Substitutions in a minibinder against a putative N-acetylmannosamine-6-phosphate 2-epimerase

The target was a putative N-acetylmannosamine-6-phosphate 2-epimerase from Actinomycetes.

Target sequence: MLTREEHLAALRHGLVVSCQAYPGEPLRRADVTAAMAQAVVEGGACAVRVQGTADIAATRQAVDVPIIGLIKYGHDGVYITPSVAHARACVLAGADIVAIDATLRPRGNNETFADAVTAIHEEFPWALVMADCASLEDAVAAEAAGADIIGTTLAGYTPGYAHAREKTAGPDVEFIKEVIAQVHAPVLVEGRLHHPEDVENVLALGAYAACVGTAITHPTTITSWFVPGSNK

Starting minibinder: MRRVFALAPRRPRSGPLAGRLERYLVVAYQNEDGVNILEIYAVSDDSPTLVGRIEEDEEFDEAAVRFFDERLAAR

The predicted pose of the binder on its target:
């Protein structure tokens, strides 16, 4: 069993790969997720990010790298690991790091992000909490709550993000720079990393690690980029 | 698919779950009809007992979350 420090060190300056199929997609199967995770680890991923209890459990058996686990529930407000019970289930299914929506949006229960951080740190000495953030305010608050990793995961995806950058513009470099400058916790950059140079660039800005999903593990979307006549 | 995954037992060190003797083995596979199955075994004295079985549907993860939450509360 690795310590929190050992799990965190495994991510340093590395590539995390998000292996998530959406509901209804042909690849939405635990065995497929596990095989995808094996493949990206063979390609050099230092860790994987996985959604759902079955997928986490299957992936835990298939790879030795750290697993960032989450559970999506609902479509409005906070839906990434929206309760302490969801966070516990991620760790019990085999996650080393649990990713939790850390935005300041209402959670629909009497819990706070800080409650989840406290519960996971107390109950699971090996487990890390990653805060999925949409704004600098989210990131600063999540660090103050004791999050181990600050993620840029939700930039441009929240309803209150009226000034969201264009989705085709690549990573939100100005947001990334602001977060890295203001927080002391490791920053994991995720979102709109489509090319190898995007990974190199965010690491050069001071990101602790970079996470790529769609451009590696979502062939439906990748195929659409190659269809003749498409704009991407 | 008939892949059986065995997880190392995970036992909380502190908090409301500390000191529990029960260990869990989580098995994920796909049945003959292509349906994802999650089986949860409680392991005592190296003897696994099936304590939960969940088939994938729109409530799949919520059923697993409730199972873990209820199992831990029941002691």
């Amino acid at each position: 069993m690795l310590t929190r420090e050992e799990h965190l060190a495994a991510l340093r300056h590395g590539l995390v790969v998000s292996c998530q199929a959406y509901p209804g997609e042909p690849l939405r199967r635990a065995d497929v997720t596990a095989a995808m995770a094996q493949a990206v680890v063979e390609g050099g991923a230092c860790a994987v990010r996985v959604q759902g209890t079955a997928d986490i459990a299957a992936t835990r058996q298939a790879v030795d790298v750290p697993i960032i686990g989450l559970i999506k529930y609902g479509h409005d407000g906070v839906y990434i690991t929206p309760s302490v019970a969801h966070a516990r289930a991620c760790v019990l299914a085999g996650a080393d790091i649990v990713a939790i929506d850390a935005t300041l949006r209402p959670r629909g229960n009497n819990e706070t992000f800080a409650d989840a951080v406290t519960a996971i740190h107390e109950e699971f000495p090996w487990a890390l909490v990653m805060a999925d953030c949409a704004s600098l305010e989210d990131a600063v608050a999540a660090e103050a709550a004791g999050a181990d990793i600050i993620g840029t995961t939700l930039a441009g995806y929240t309803p209150g993000y009226a000034h969201a950058r264009e989705k085709t513009a690549g990573p939100d470099v100005e947001f990334i720079k602001e977060v890295i400058a203001q927080v002391h916790a490791p920053v994991l950059v995720e979102g709109r990393l489509h090319h190898p140079e995007d990974v190199e660039n965010v690491l050069a800005l001071g990101a602790y690690a970079a996470c790529v999903g769609t451009a590696i593990t979502h062939p439906t979307t990748i195929t659409s980029w190659f269809v003749p006549g498409s704009n991407k | 698919m008939r892949r059986v995954f065995a997880l190392a037992p995970r036992r909380p060190r502190s908090g409301p779950l500390a000191g529990r003797l029960e260990r869990y083995l989580v098995v994920a596979y796909q049945n003959e009809d292509g349906v994802n199955i999650l089986e949860i075994y409680a392991v005592s004295d190296d003897s696994p007992t099936l304590v939960g079985r969940i088939e994938e549907d729109e409530e799949f993860d919520e059923a697993a979350v409730r199972f873990f939450d209820e199992r831990l509360a029941a002691r």

All structures and effects on binding were computed from models of the complex; none was measured.

(1) The first design carried E56→Q and D61→T. Binder E56 had grazed target R28, while binder D61 had hydrogen-bonded to target Q51 and T53 and lain against G52 and I71. In the presence of both substitutions, predicted binding appeared essentially unaffected, and the starting design remained the baseline. Q56 brushed target T53 and Y73, and T61 made no lasting contact. The binder shifted, bringing its Y24 and I40 against target L92, which may have offset the lost hydrogen bonds.

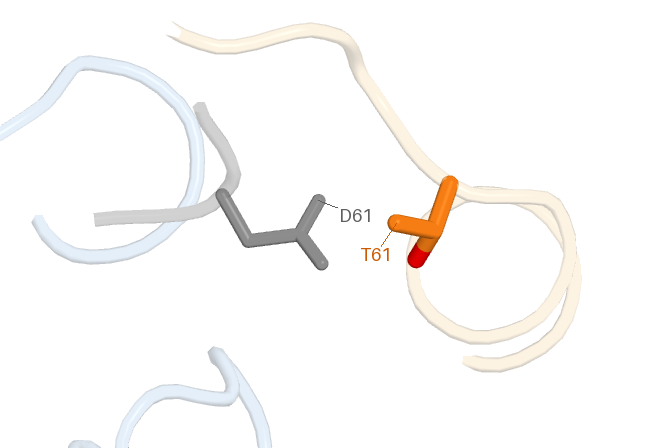
D61→T, with the old binder overlaid on the new pose, the old side chain in gray and the new in orange; no target residue (otherwise blue) is near enough to appear. Each close-up shows one of several predicted models, with close polar atoms joined by dashes; some don't hold up in repeat predictions, and the text doesn't count them.

(2) D61→Q was combined with E62→Q in the binder helix. D61 had bonded to target Q51 and T53, and E62 had contacted target Y73 and hydrogen-bonded to H86. The predicted consequence for complex formation was a loss. The binder could not be placed reliably, so its new contacts were unknown. Neutral amides may have been poorer hydrogen-bond acceptors here than carboxylates.

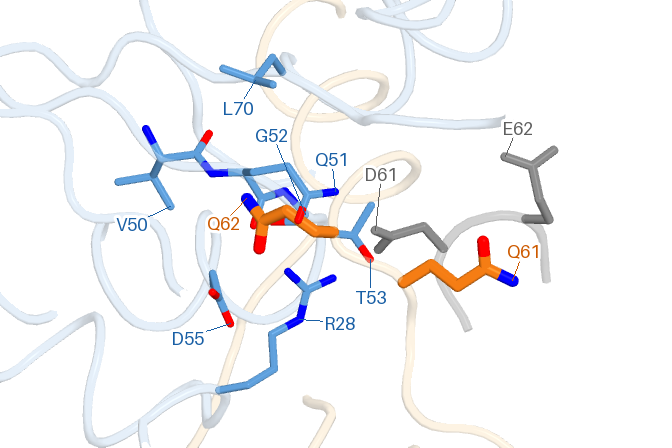
D61→Q and E62→Q overlaid on the baseline pose, near target Q51, G52, T53 and D55.

(3) D61→E and V65→Y altered the aspartate facing target T53 and a valine resting on target A85 and H86. Modelled binding under these substitutions was severely impaired. No dependable pose emerged. Charge was conserved, which suggested that the longer glutamate, the bulkier tyrosine or both fitted poorly against the target.

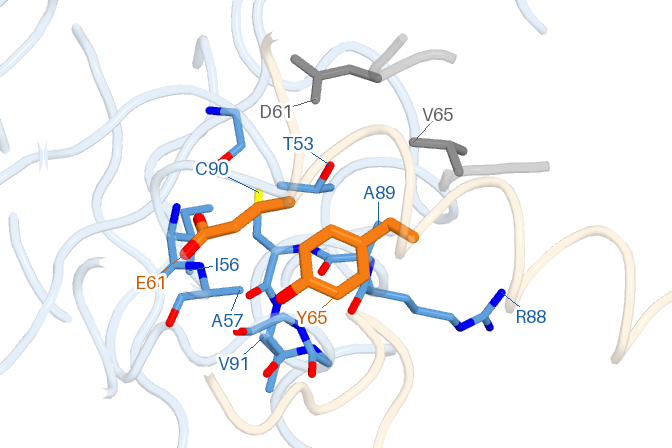
D61→E and V65→Y overlaid on the baseline pose, near target G52, T53, R88, A89 and L92.

(4) F5→P replaced a loop residue lying against target A58 and Q61, and N36→S a strand residue skimming target R28, R29 and A30. This design was predicted to bind more tightly and became the baseline. P5 had no stable contact, and S36 only grazed target A54. The pose shifted: binder R10 exchanged its salt bridge to target D96 for one to D64, and binder R13 bonded to the backbone of target G94. This rearrangement may have underlain the gain, which could not be assigned to either substitution.

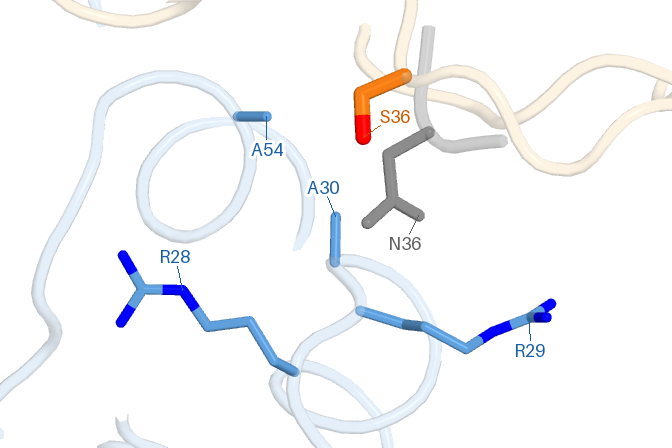
N36→S with target R28, R29, A30 and A54.

(5) L7→P and G52→I changed a loop and a strand position of the binder, neither in steady contact with the target in the baseline. In their presence, predicted binding appeared enhanced, and both were carried forward. Neither new residue engaged the target. Binder Q30 gained a hydrogen bond to target R29 and binder L38 met target A54, while binder Y24 left target L92. An effect on the binder's conformation was possible, but the contacts gave no clear explanation.

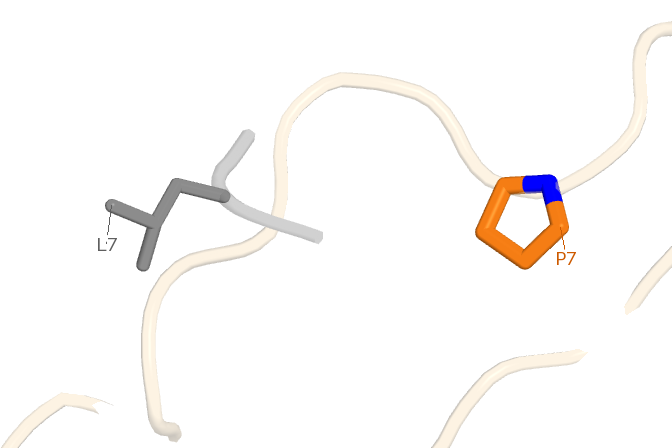
L7→P, with the old binder overlaid on the new pose and no target residue close enough to draw.

(6) V4→I, in a loop, was paired with F67→E, in the helix; neither original residue had consistently touched the target. The computed consequence for complex formation was a large loss. The model settled on no reliable arrangement, and direct contacts did not account for the result. Exchanging an aromatic ring for a charge may have disturbed the binder's own packing.

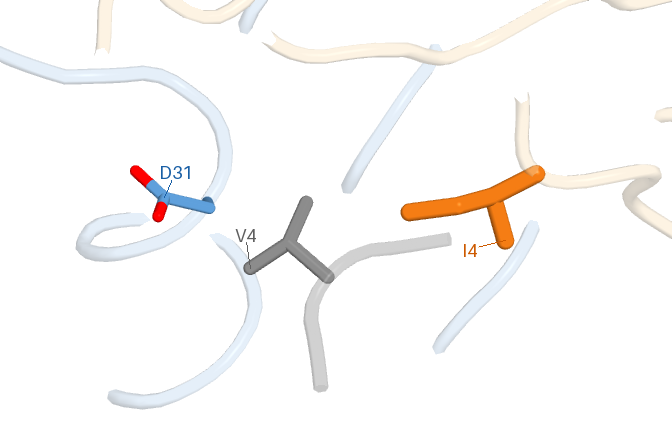
V4→I overlaid on the baseline pose, with target D31.

(7) R23→L changed a strand residue without a stable target contact, and A64→L a helix residue lying against target T53. Predicted binding under this pair was strongly impaired. The binder's placement became uncertain. Leucine may have been too large for the space beside target T53, although an indirect effect of losing binder R23 could not be excluded.

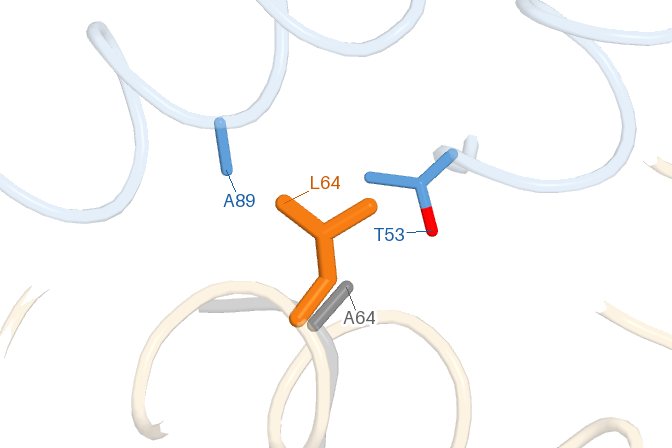
A64→L with target T53 and A89.

(8) L38→Y and V65→Y replaced aliphatic side chains, the first touching target T53 and A54 and the second target A85, H86 and A89. The design was expected to bind far more loosely than the baseline. No trustworthy pose was obtained. Both positions faced target helices at small alanine side chains, where close packing probably left little room for a tyrosine ring.

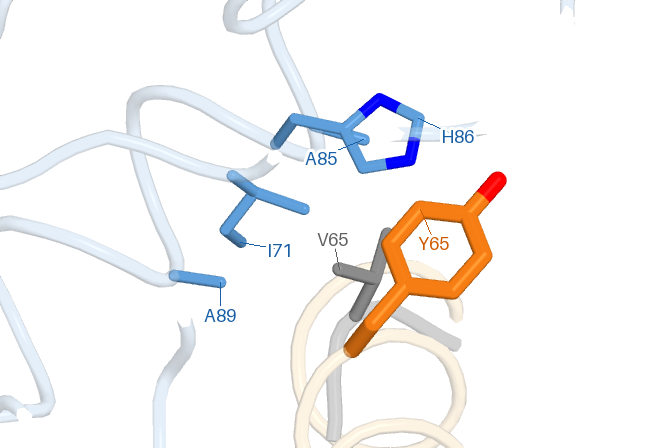
V65→Y with target I71, A85, H86 and A89.

(9) R13→W was combined with D61→W. Binder R13 had formed a salt bridge with target D96 and bonded to the G94 backbone, despite the like charge of target R60 nearby; binder D61 still engaged target Q51 and T53. For complex formation, the predicted consequence was a large loss. The complex could not be modelled with confidence. Tryptophan presumably added bulk while failing to reproduce the polar interactions at one or both sites.

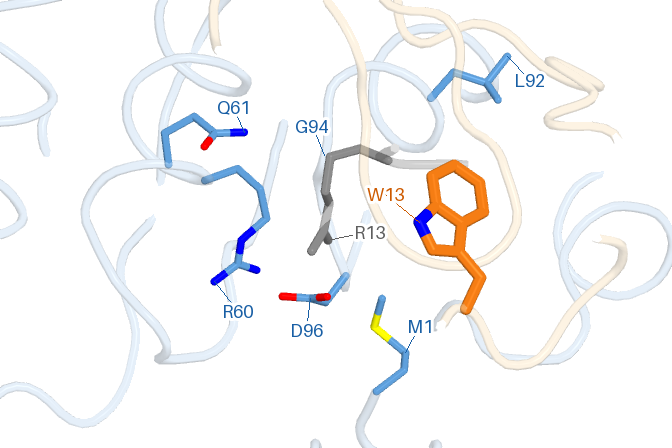
R13→W overlaid on the baseline pose, near target R60, L92, G94 and D96.

(10) D61→S and E62→D shortened the side chains that had reached target Q51 and T53, and target Y73 and H86, respectively. Binding under these substitutions was computed to be greatly impaired. The pose was too uncertain to assign contacts. Aspartate kept the charge at position 62 but may have fallen short of target H86, while serine removed the carboxylate at 61.

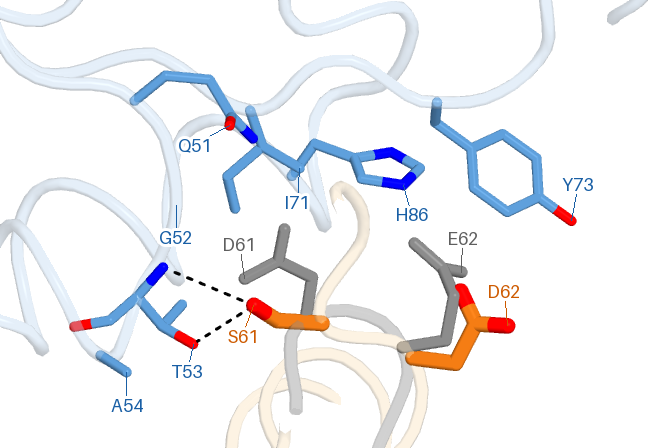
D61→S and E62→D with target Q51, T53, I71, Y73 and H86.

(11) R13→K and E62→Q were conservative changes to the binder residues bonded to target G94 and D96, and to target H86, respectively. In their presence, modelled binding appeared diminished. K13 held no steady contact, and Q62 stayed against target Y73 without the hydrogen bond to H86. Positive charge alone seemed not to replace arginine's branched set of hydrogen-bond donors, though either substitution could have caused the loss.

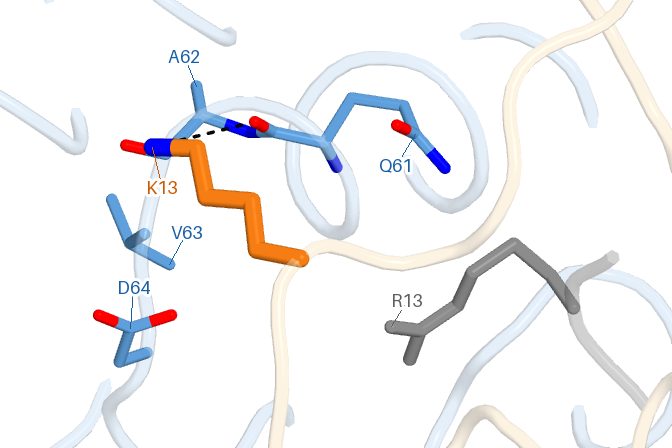
R13→K, with the old binder overlaid on the new pose, near target Q61, A62, V63 and D64.

(12) P16→I replaced a proline in marginal contact with target E123, and D57→P a helix residue with no lasting target contact. This design was predicted to bind more tightly and became the baseline. I16 rested against target E123 and formed a backbone-to-backbone hydrogen bond with it, and binder Y24 regained target L92. P57 stayed off the interface. Unlike proline, isoleucine has a backbone NH, which may have enabled the new bond, but its contribution was not isolated.

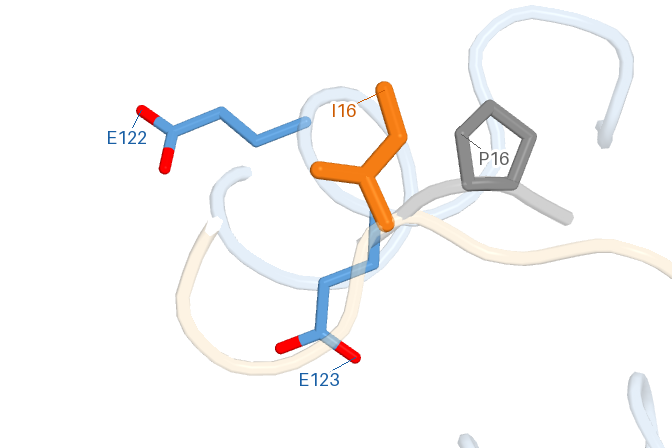
P16→I, with the old binder overlaid on the new pose, beside target E122 and E123.

(13) I16→P restored proline opposite target E123, and D61→S replaced the aspartate bonded to target Q51 and T53. In the presence of this pair, predicted binding appeared sharply diminished. P16 lost target E123 and touched target M1 instead. S61 still reached target I71 and the T53 backbone, but lacked the aspartate's other hydrogen bonds. Weaker hydrogen bonding at both sites probably contributed.

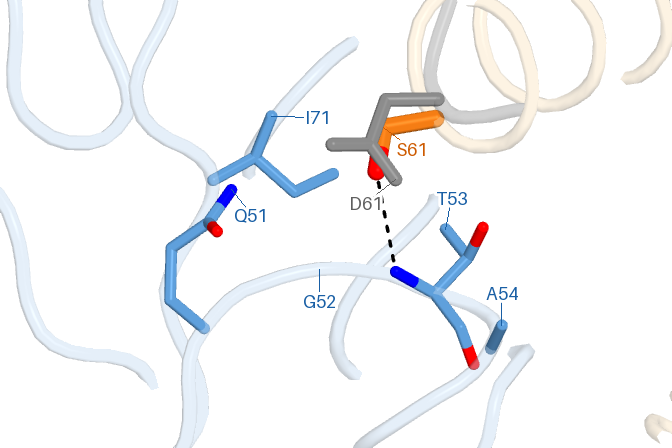
D61→S with target Q51, G52, T53, A54 and I71.

(14) Q30→A and D61→T changed the binder's hydrogen-bonding partners for target R29 and for target Q51 and T53, respectively. The computed consequence for complex formation was a large loss. No pose was well supported. Threonine at 61 had been tolerated in design 1, so the difference may have reflected the missing glutamine, or a baseline less able to make a compensating shift.

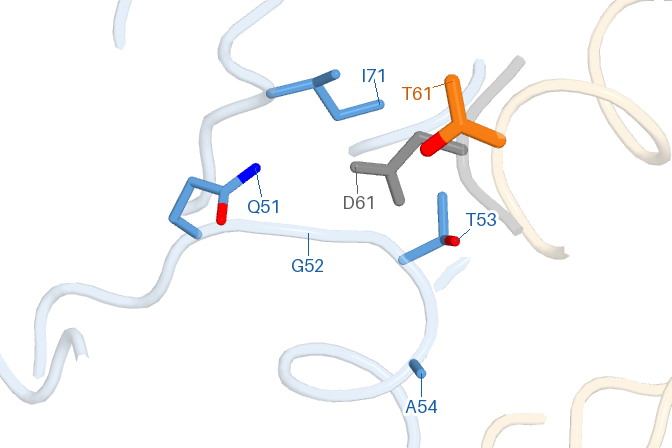
D61→T overlaid on the baseline pose, with target Q51, G52, T53, A54 and I71.

(15) R13→Y was paired with I16→M. Binder R13 had bridged to target D96 and bonded to the backbone of V91, G94 and A95, while binder I16 had engaged target E123. Predicted binding under these substitutions was impaired. Y13 lay against target R60 and G94 without those polar bonds, and M16 only brushed target E123. Either change could have been responsible. Since methionine also has a backbone NH, the bond at position 16 may additionally have depended on isoleucine's β-branched shape.

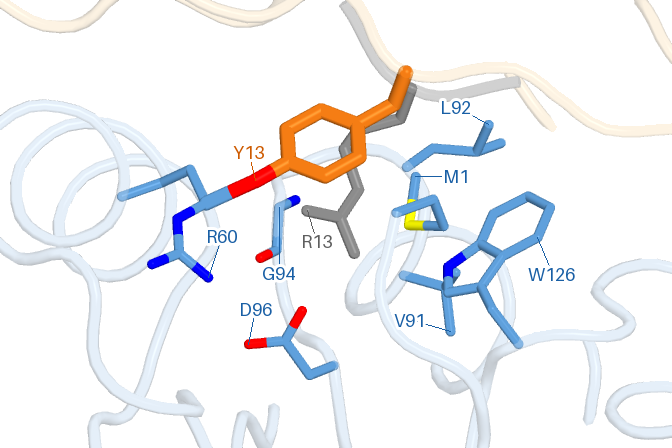
R13→Y with target R60, V91, L92, G94, D96 and W126.

Design 12 was the best overall and was predicted to bind far better than the starting minibinder, with a confidently modelled interface. It carried F5→P, L7→P, P16→I, N36→S, G52→I and D57→P.

Final sequence: MRRVPAPAPRRPRSGILAGRLERYLVVAYQNEDGVSILEIYAVSDDSPTLVIRIEEPEEFDEAAVRFFDERLAAR

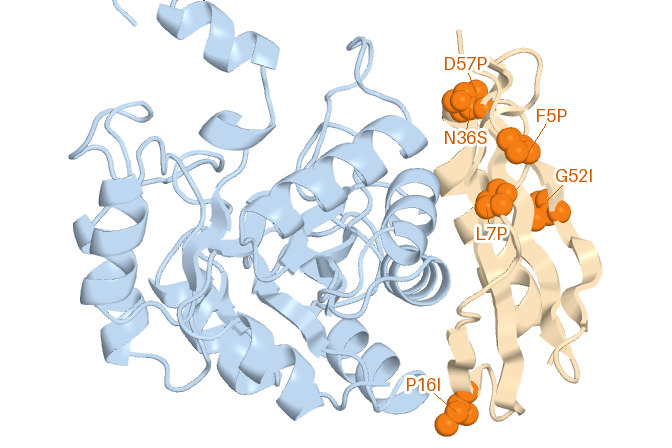
The final complex, with the target in pale blue, the binder in pale orange and the side chains differing from the start as orange spheres.

Because substitutions were always paired, preferences at single positions remained inferences. The predictions favored aspartate at binder position 61 for target Q51 and T53, glutamate at 62 for target Y73 and H86, and arginine at 13 for target D96 and the neighbouring backbone. Isoleucine at 16 suited backbone pairing with target E123. Further polar links joined binder R10, R11, Q30 and D69 to target Q61, D64, R29 and R88, respectively.

Against the target's alanine-rich helices, the predictions favored compact aliphatic side chains: leucine at 38 and alanine at 64 near target T53, and valine at 65 on target A85, H86 and A89. Binder Y24, V26, A28, F60 and F68 completed this surface. The models disfavored designs that enlarged positions 38, 64 or 65, replaced R13 or E62, or put glutamate in place of F67. Replacing D61 was tolerated only in one design, in which the binder shifted its pose.